# Changing a minibinder against dihydrofolate reductase

The target is dihydrofolate reductase from Candidatus Lloydbacteria.

Target sequence: MYISIIAAMDQRGLIGNDGKIPWMGKLPADMARFRKATMGHPIIMGRKTYESIGKPLEGRTNIVLSASGNLKRGGIIPARNKDEALLYALSSPGAENIFVIGGANVYAQFLGDAATLLFTVVEGEFKGDTHFPAFEKGDWELTYNRRYEADEKNAFPYEFQLFDRR

Starting binder sequence: MKEERKKRRKENFKELKEKLKKLLKDEEKFVDKYFGKLDDPKARKEMSKELSKLFKQGHEIRKEARKKFKDEEDEQ

The predicted pose of the binder on its target:
């Protein structure tokens, strides 16, 4: 089993603004990549990220971190901490690859154990209050990248990046 | 020359499969050992240590696989 972090950010590492994604609904190519990468695998997210999504994501075991554990169970598995979340993920279908999907605090908790970073870097100027956590880039190798221009469906240029831990 | 490369690729793939099979068994034992013990502080501390070892094992397998297949491509 290995942990993959999947995140979309602007060129400054911005991932959110007041619990919302600044380019929400404007980059279907990123949403399609996210769905394709995570389908059939466990996904781990924070409570605020789950609330922003609004419902469990189909075809994937949804594990939601909440220190209180006081979450309704409609299609999700509440976990009180990182190790509990990983136990539930290992007990789930597709556990050979466990995806961490945000937000910033959750990314920070799992960065030390992640083997892969799957980034989408969106080109544009966005306002926001939440950034992807700082990490030692020297520990990572960029093993794939591909940039795409904006088009009729995707309002901004974007680059898919894959990093493998050294 | 091509036959030697094909044989080496088969051996690398077989070795990777065996290491992954062992990791999967260790993960199953981990789940069996700790499922239902999350309210015990001692069990949680032991679980954290074993989980760290499992991720390290998985990382080393992934790192080895990347190196072996990269070396094969470089020999073309």
């Amino acid at each position: 089993m290995y942990i993959s972090i999947i995140a979309a950010m602007d060129q400054r590492g911005l991932i959110g603004n007041d619990g919302k994604i600044p380019w929400m609904g404007k980059l279907p190519a990123d949403m399609a990549r996210f769905r394709k990468a995570t389908m059939g695998h466990p996904i781990i997210m924070g409570r605020k990220t789950y609330e922003s999504i609004g419902k469990p994501l189909e075809g994937r075991t949804n594990i939601v971190l909440s220190a209180s554990g006081n979450l309704k169970r409609g299609g999700i598995i509440p976990a009180r901490n990182k190790d509990e979340a990983l136990l539930y993920a290992l007990s789930s279908p597709g556990a050979e690859n466990i995806f961490v999907i945000g937000g910033a605090n959750v990314y920070a908790q799992f960065l030390g154990d992640a083997a892969t970073l799957l980034f989408t870097v969106v080109e544009g100027e966005f306002k926001g209050d939440t950034h992807f956590p700082a990490f030692e880039k020297g520990d990572w190798e960029l093993t794939y990248n591909r940039r795409y221009e904006a088009d009729e469906k995707n309002a901004f240029p974007y680059e898919f990046q894959l990093f493998d831990r050294r | 020359m091509k036959e030697e490369r094909k044989k080496r690729r088969k051996e690398n793939f077989k070795e990777l499969k065996e290491k992954l099979k062992k990791l999967l068994k260790d993960e199953e034992k981990f789940v069996d050992k700790y499922f239902g013990k999350l309210d015990d502080p001692k069990a949680r501390k032991e679980m954290s240590k074993e989980l760290s070892k499992l991720f390290k094992q998985g990382h080393e397998i992934r790192k080895e696989a990347r190196k072996k297949f990269k070396d094969e491509e470089d020999e073309q």

All structures and effects on binding described here come from a computer model's predictions, and none has been measured.

## The margins of the interface and the binder's loop

What happens when binder Lys63, in the second helix, is changed to Pro?

Predicted affinity falls, and the starting design remains the parent. Lys63 only grazes target Arg166, and Pro makes no lasting contact. The binder shifts, however, gaining some packing but losing hydrogen bonds to target Arg80 and Thr116. Proline cannot donate a backbone hydrogen bond, so it probably distorts a helix that positions other interface residues.

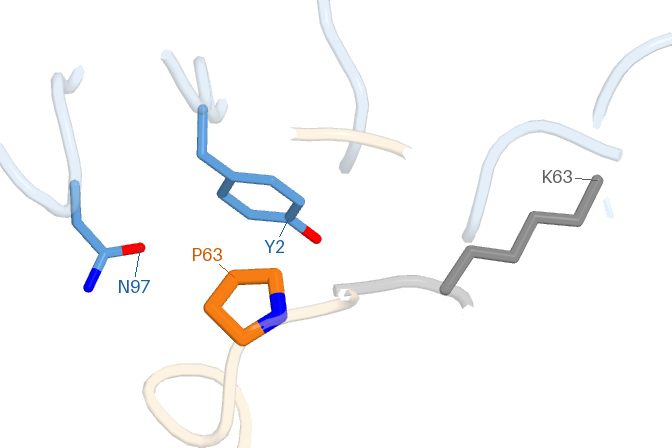
Lys63 to Pro near target Tyr2 and Asn97, with the parent laid onto the new pose, the old side chain gray, the new one orange and target residues blue. Only one of the repeated predictions is pictured each time, with dashes for its possible hydrogen bonds; the description keeps to bonds found in a majority of the models.

How does the binder respond to changing Leu38, in its loop, to Lys?

The change is predicted to be tolerated, but it is not carried forward. Leu38 lies against target Glu84, Leu87 and Tyr88, and its backbone hydrogen bonds to target Arg80. Lys retains only the Glu84 and Tyr88 contacts. Binder Phe35 meanwhile settles against target Leu87 and Tyr88, which may offset the losses.

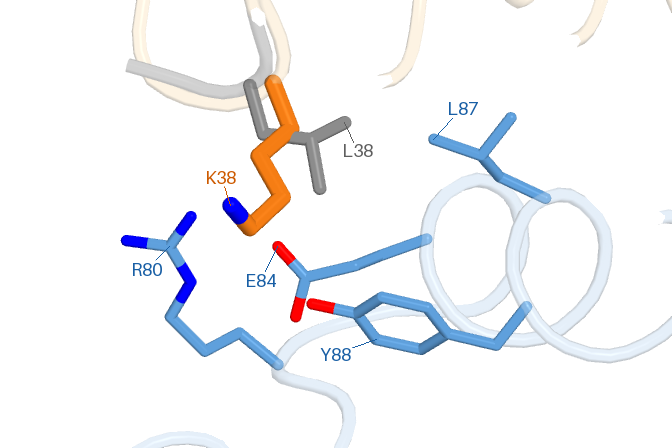
Leu38 to Lys, with target Arg80, Glu84, Leu87 and Tyr88.

What does Phe35 to Met, in the same loop, do?

Predicted binding is improved, and this mutant becomes the parent. Phe35 merely brushes target Leu87 and Ser91, whereas Met nestles against Leu87 and Tyr88. Binder Val31 now reaches target Leu87 too. A flexible hydrophobic chain may follow the surface of this target helix more closely than a rigid ring can.

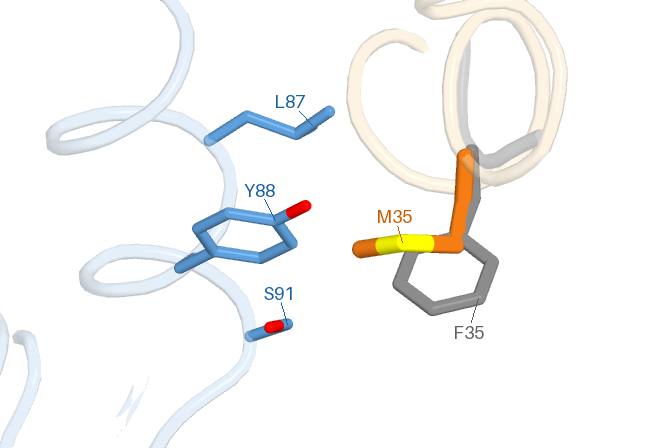
Phe35 to Met, with target Leu87, Tyr88 and Ser91.

What is the effect of Lys70 to Arg, toward the end of the binder's second helix?

Predicted binding is essentially unchanged, and the parent keeps Lys70. Lys has no consistent partner on the target, while Arg forms a salt bridge with target Glu141. Charge pairs at the edge of an interface compete with water, which may be why this one adds so little.

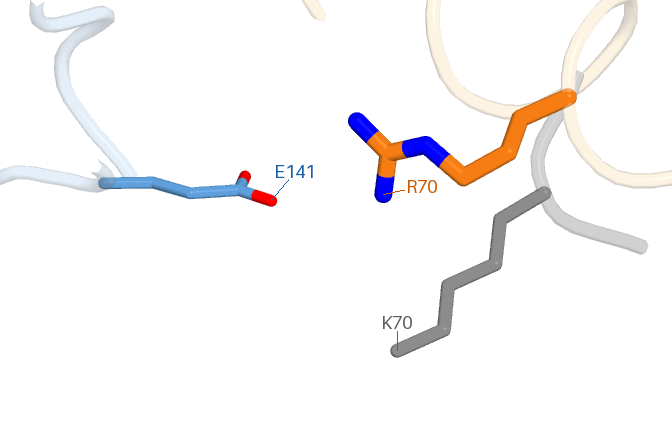
Lys70 to Arg, with target Glu141.

Back in the binder's loop, how does Met35 to Tyr fare?

Predicted affinity is lower, so Met stays. Met touches both Leu87 and Tyr88 of the target, but Tyr holds only Tyr88, and binder Val31 also loses its contact with Leu87. As with the original Phe, an aromatic ring seems to fit this spot less well.

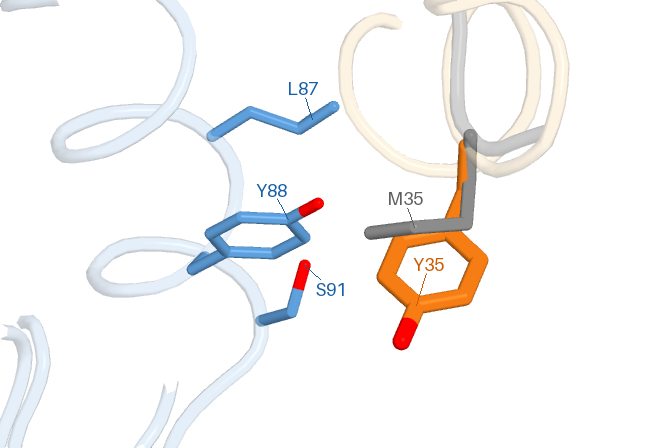
Met35 to Tyr, with target Leu87, Tyr88 and Ser91.

## The target-facing sides of the two helices

What follows from Leu51 to Phe, in the binder's second helix?

The change is predicted to be damaging and is dropped. Leu51 rests on target Asp83 and Leu86. Phe keeps both and adds target Met1, but farther along the helix binder Arg66 loses its salt bridge with target Glu141. The larger ring may alter how the helix sits.

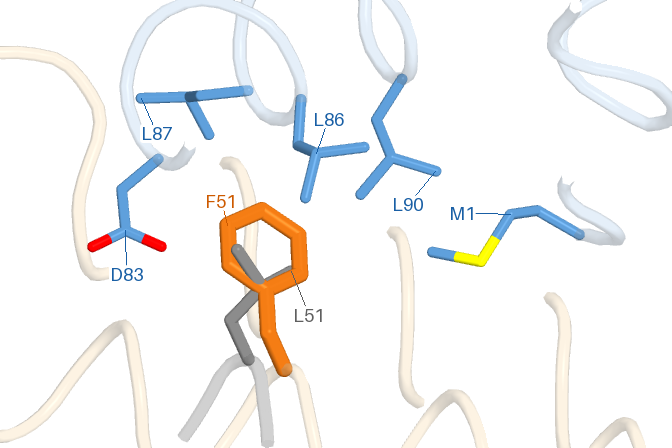
Leu51 to Phe, with target Met1, Asp83, Leu86, Leu87 and Leu90.

And what of Leu24 to Phe, in the binder's first helix?

Predicted affinity rises, giving a new parent with both Phe24 and Met35. Leu24 has no stable contact with the target, and Phe only skims target Glu96, while binder Val31 gains contact with target Ser91. These small differences do not clearly explain the gain, though the ring may help seat the first helix.

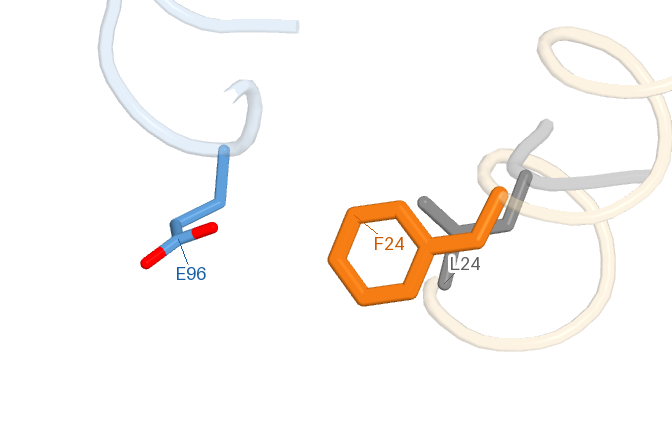
Leu24 to Phe, with target Glu96.

What happens when binder Leu51 is changed to Ala?

Predicted affinity falls steeply, and Leu is retained. The model can no longer place the binder reliably, so there are no new contacts to compare. A lone methyl group is probably too short to replace the packing of Leu against target Asp83 and Leu86, suggesting that this position anchors the helix.

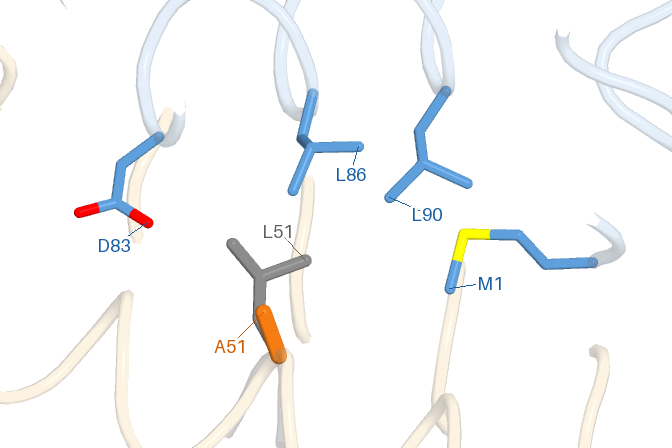
Leu51 to Ala, with target Met1, Asp83, Leu86 and Leu90.

How does Arg62 to Met, farther along the binder's second helix, turn out?

Predicted binding is reduced, and the parent stands. In this parent, Arg62 leans on target Tyr2 and Ala115, while Met keeps only Tyr2. Met also lacks the charged tip that pairs with target Asp164 in some other designs, so both reach and polarity may count.

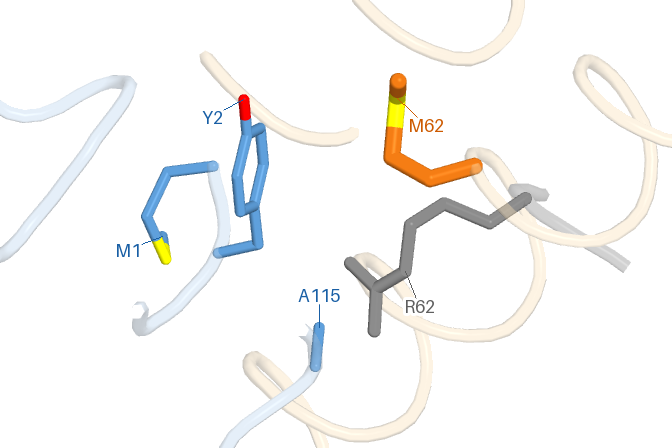
Arg62 to Met, with target Met1, Tyr2 and Ala115.

What does Tyr34 to Phe, at the end of the binder's first helix, do?

It is predicted to be severely damaging and is discarded. Tyr34 sits against target Leu87, but the mutant yields no trustworthy bound arrangement. The two side chains differ only by a hydroxyl, which points to a role for that group. No hydrogen bond from it to the target is seen, so the contacts leave that role unexplained.

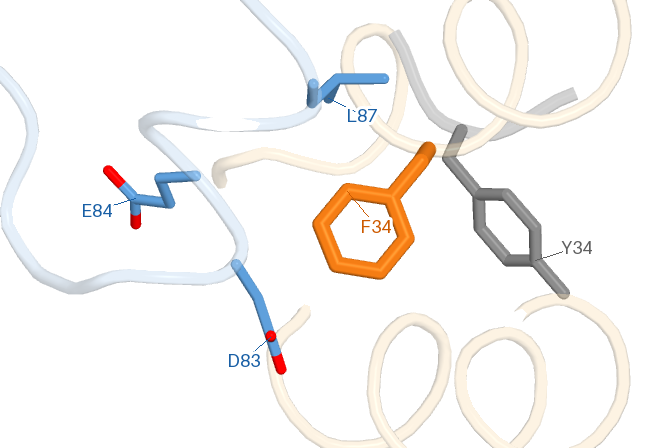
Tyr34 to Phe, with the mutant laid onto the parent's pose beside target Asp83, Glu84 and Leu87.

What is the result of changing binder Leu51 to Arg?

Predicted affinity is much lower, so Leu stays. Arg keeps the contact with target Leu86, reaches target Met1 and forms salt bridges with target Asp83 and Asp113. It also brings its positive charge near target Lys82, and binder Glu27 and Phe55 lose their packing against Met1. Repulsion and crowding may outweigh the salt bridges. Together with the Phe and Ala mutants, this suggests a site suited to a medium-sized aliphatic residue.

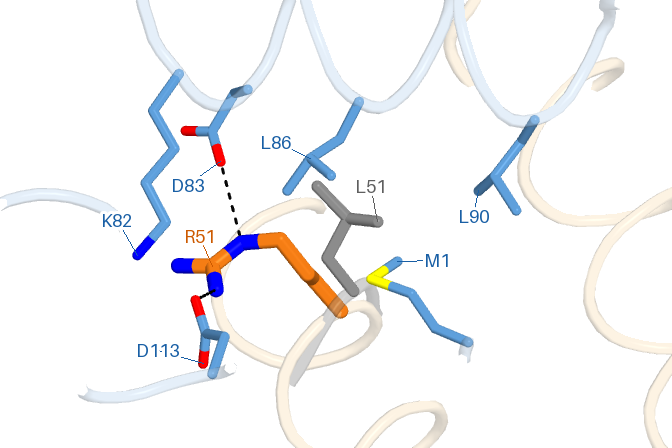
Leu51 to Arg, with target Met1, Lys82, Asp83, Leu86, Leu90 and Asp113.

## Along the target helix from Asp83 to Ser91

How does Ser48 to Lys, in the binder's second helix, compare with the parent?

Predicted affinity falls, and the change is not kept. Ser48 hydrogen bonds to target Asp83, whereas Lys hardly meets that residue despite carrying the opposite charge. A short, well-placed hydroxyl appears more useful here than a charge on a long, mobile chain.

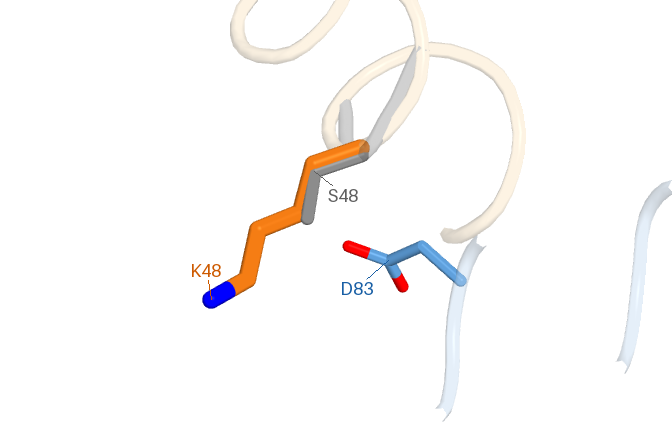
Ser48 to Lys, with target Asp83.

What about binder Ser48 to Tyr?

Predicted binding is greatly reduced, and Ser remains. Tyr presses against target Asp83 without reproducing the hydrogen bond. Binder Leu51 loses contact with Asp83, binder Tyr34 with target Leu87, and the backbone of binder Leu38 with target Arg80. The bulky ring probably wedges apart surfaces that otherwise sit close together.

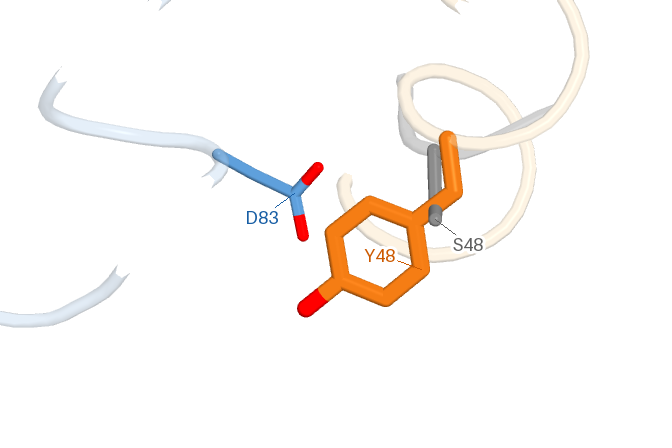
Ser48 to Tyr, with target Asp83.

What comes of changing Met35 to Trp in the binder's loop?

The mutant has lower predicted affinity and is set aside. Trp covers target Leu87 and Tyr88 as Met does, but binder Val31 parts from target Ser91 and binder Tyr34 from target Leu87. Phe, Tyr and Trp all trail Met here, plausibly because its slim chain fits without disturbing its neighbors.

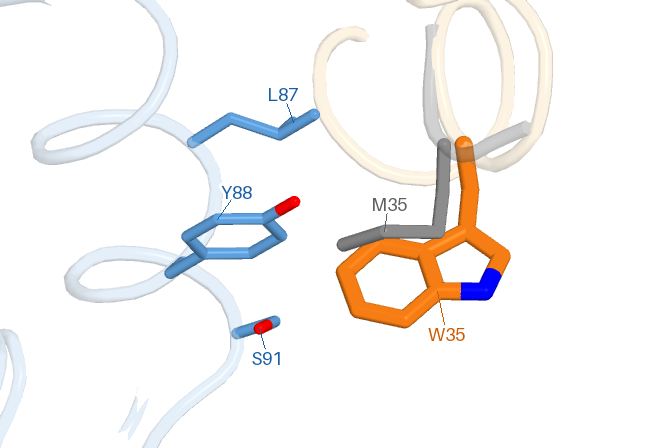
Met35 to Trp, with target Leu87, Tyr88 and Ser91.

What happens with binder Ser48 to Arg?

The change is predicted to be strongly damaging, and the parent again keeps Ser. Arg replaces the hydrogen bond to target Asp83 with packing and a salt bridge, and binder Arg62 gains polar contacts with target Thr116 and Asp164. These contacts look favorable and do not account for the result. Since Lys, Tyr and Arg are all much larger than Ser, limited room is a reasonable inference.

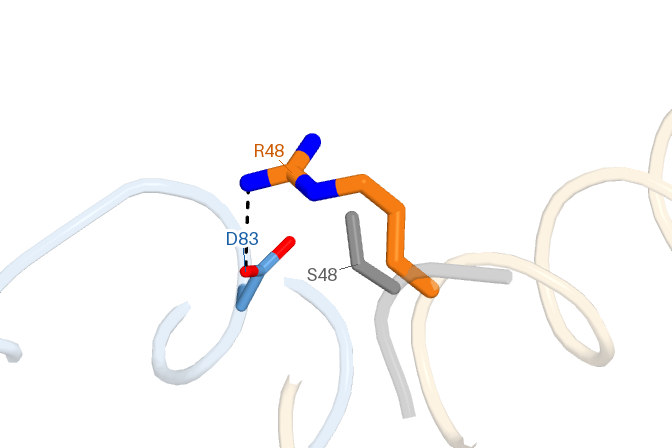
Ser48 to Arg, with target Asp83.

How does Tyr34 to Met, in the binder's first helix, fare?

Predicted affinity falls sharply, so Tyr is kept. Met still touches target Leu87, but binder Phe30 loses target Leu90, and binder Leu38 loses target Arg80 and Glu84. New contacts appear around target Met1 and Tyr2. Given the Phe result, the complete Tyr side chain, hydroxyl included, may help hold the first helix and loop in place.

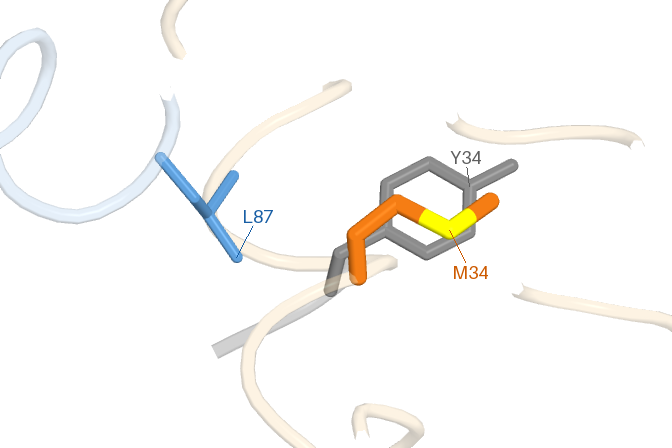
Tyr34 to Met, with target Leu87.

## The patch around target Met1 and Asp113

What is the effect of Phe55 to Ile, in the binder's second helix?

The change is predicted to be advantageous and is carried forward. Phe55 contacts target Met1, Ile3, Leu86 and Asp113, while Ile keeps only Met1 and Asp113. In exchange, binder Leu51 reaches target Met1 and binder Arg66 rests on target Asp164. The smaller side chain may let the helix as a whole settle more closely.

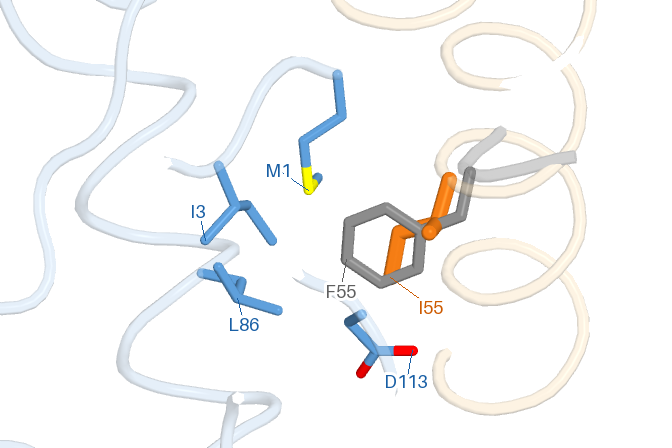
Phe55 to Ile, with target Met1, Ile3, Leu86 and Asp113.

## The whole interface

The best design combines Leu24 to Phe, Phe35 to Met and Phe55 to Ile, and its predicted affinity is far higher than that of the starting binder. Its interface is modelled with confidence.

Final binder sequence: MKEERKKRRKENFKELKEKLKKLFKDEEKFVDKYMGKLDDPKARKEMSKELSKLIKQGHEIRKEARKKFKDEEDEQ

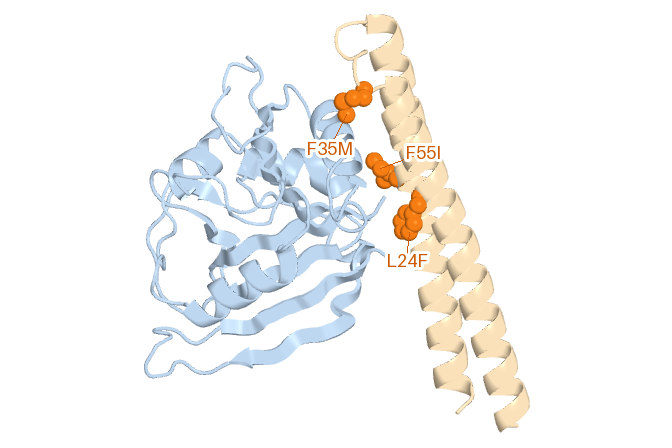
The final complex, with the target pale blue, the binder pale orange and the changed side chains Phe24, Met35 and Ile55 as orange spheres.

The predictions favor a binder that covers target Leu87, Tyr88 and Leu90 with largely hydrophobic side chains, here binder Phe30, Val31, Tyr34, Met35, Leu38 and Met47. Within this group, they prefer Tyr at position 34 and flexible Met over aromatic rings at 35, while position 38 tolerates Lys. Nearby, they favor Phe over Leu at binder position 24, beside target Glu96.

Along the binder's second helix, the predictions favor a small hydrogen-bonding Ser at 48 facing target Asp83, medium-sized Leu at 51, and Ile over Phe at 55. Arg is preferred to Met at 62, where it meets target Tyr2 and Asp164. They disfavor proline at 63, large residues at 48, Phe or Met in place of Tyr34, and a tiny, aromatic or positively charged residue at 51. New salt bridges from positions 48, 51 and 70 bring no net gain in predicted affinity, so a side chain's fit appears to matter more than its chance of pairing with a nearby charge.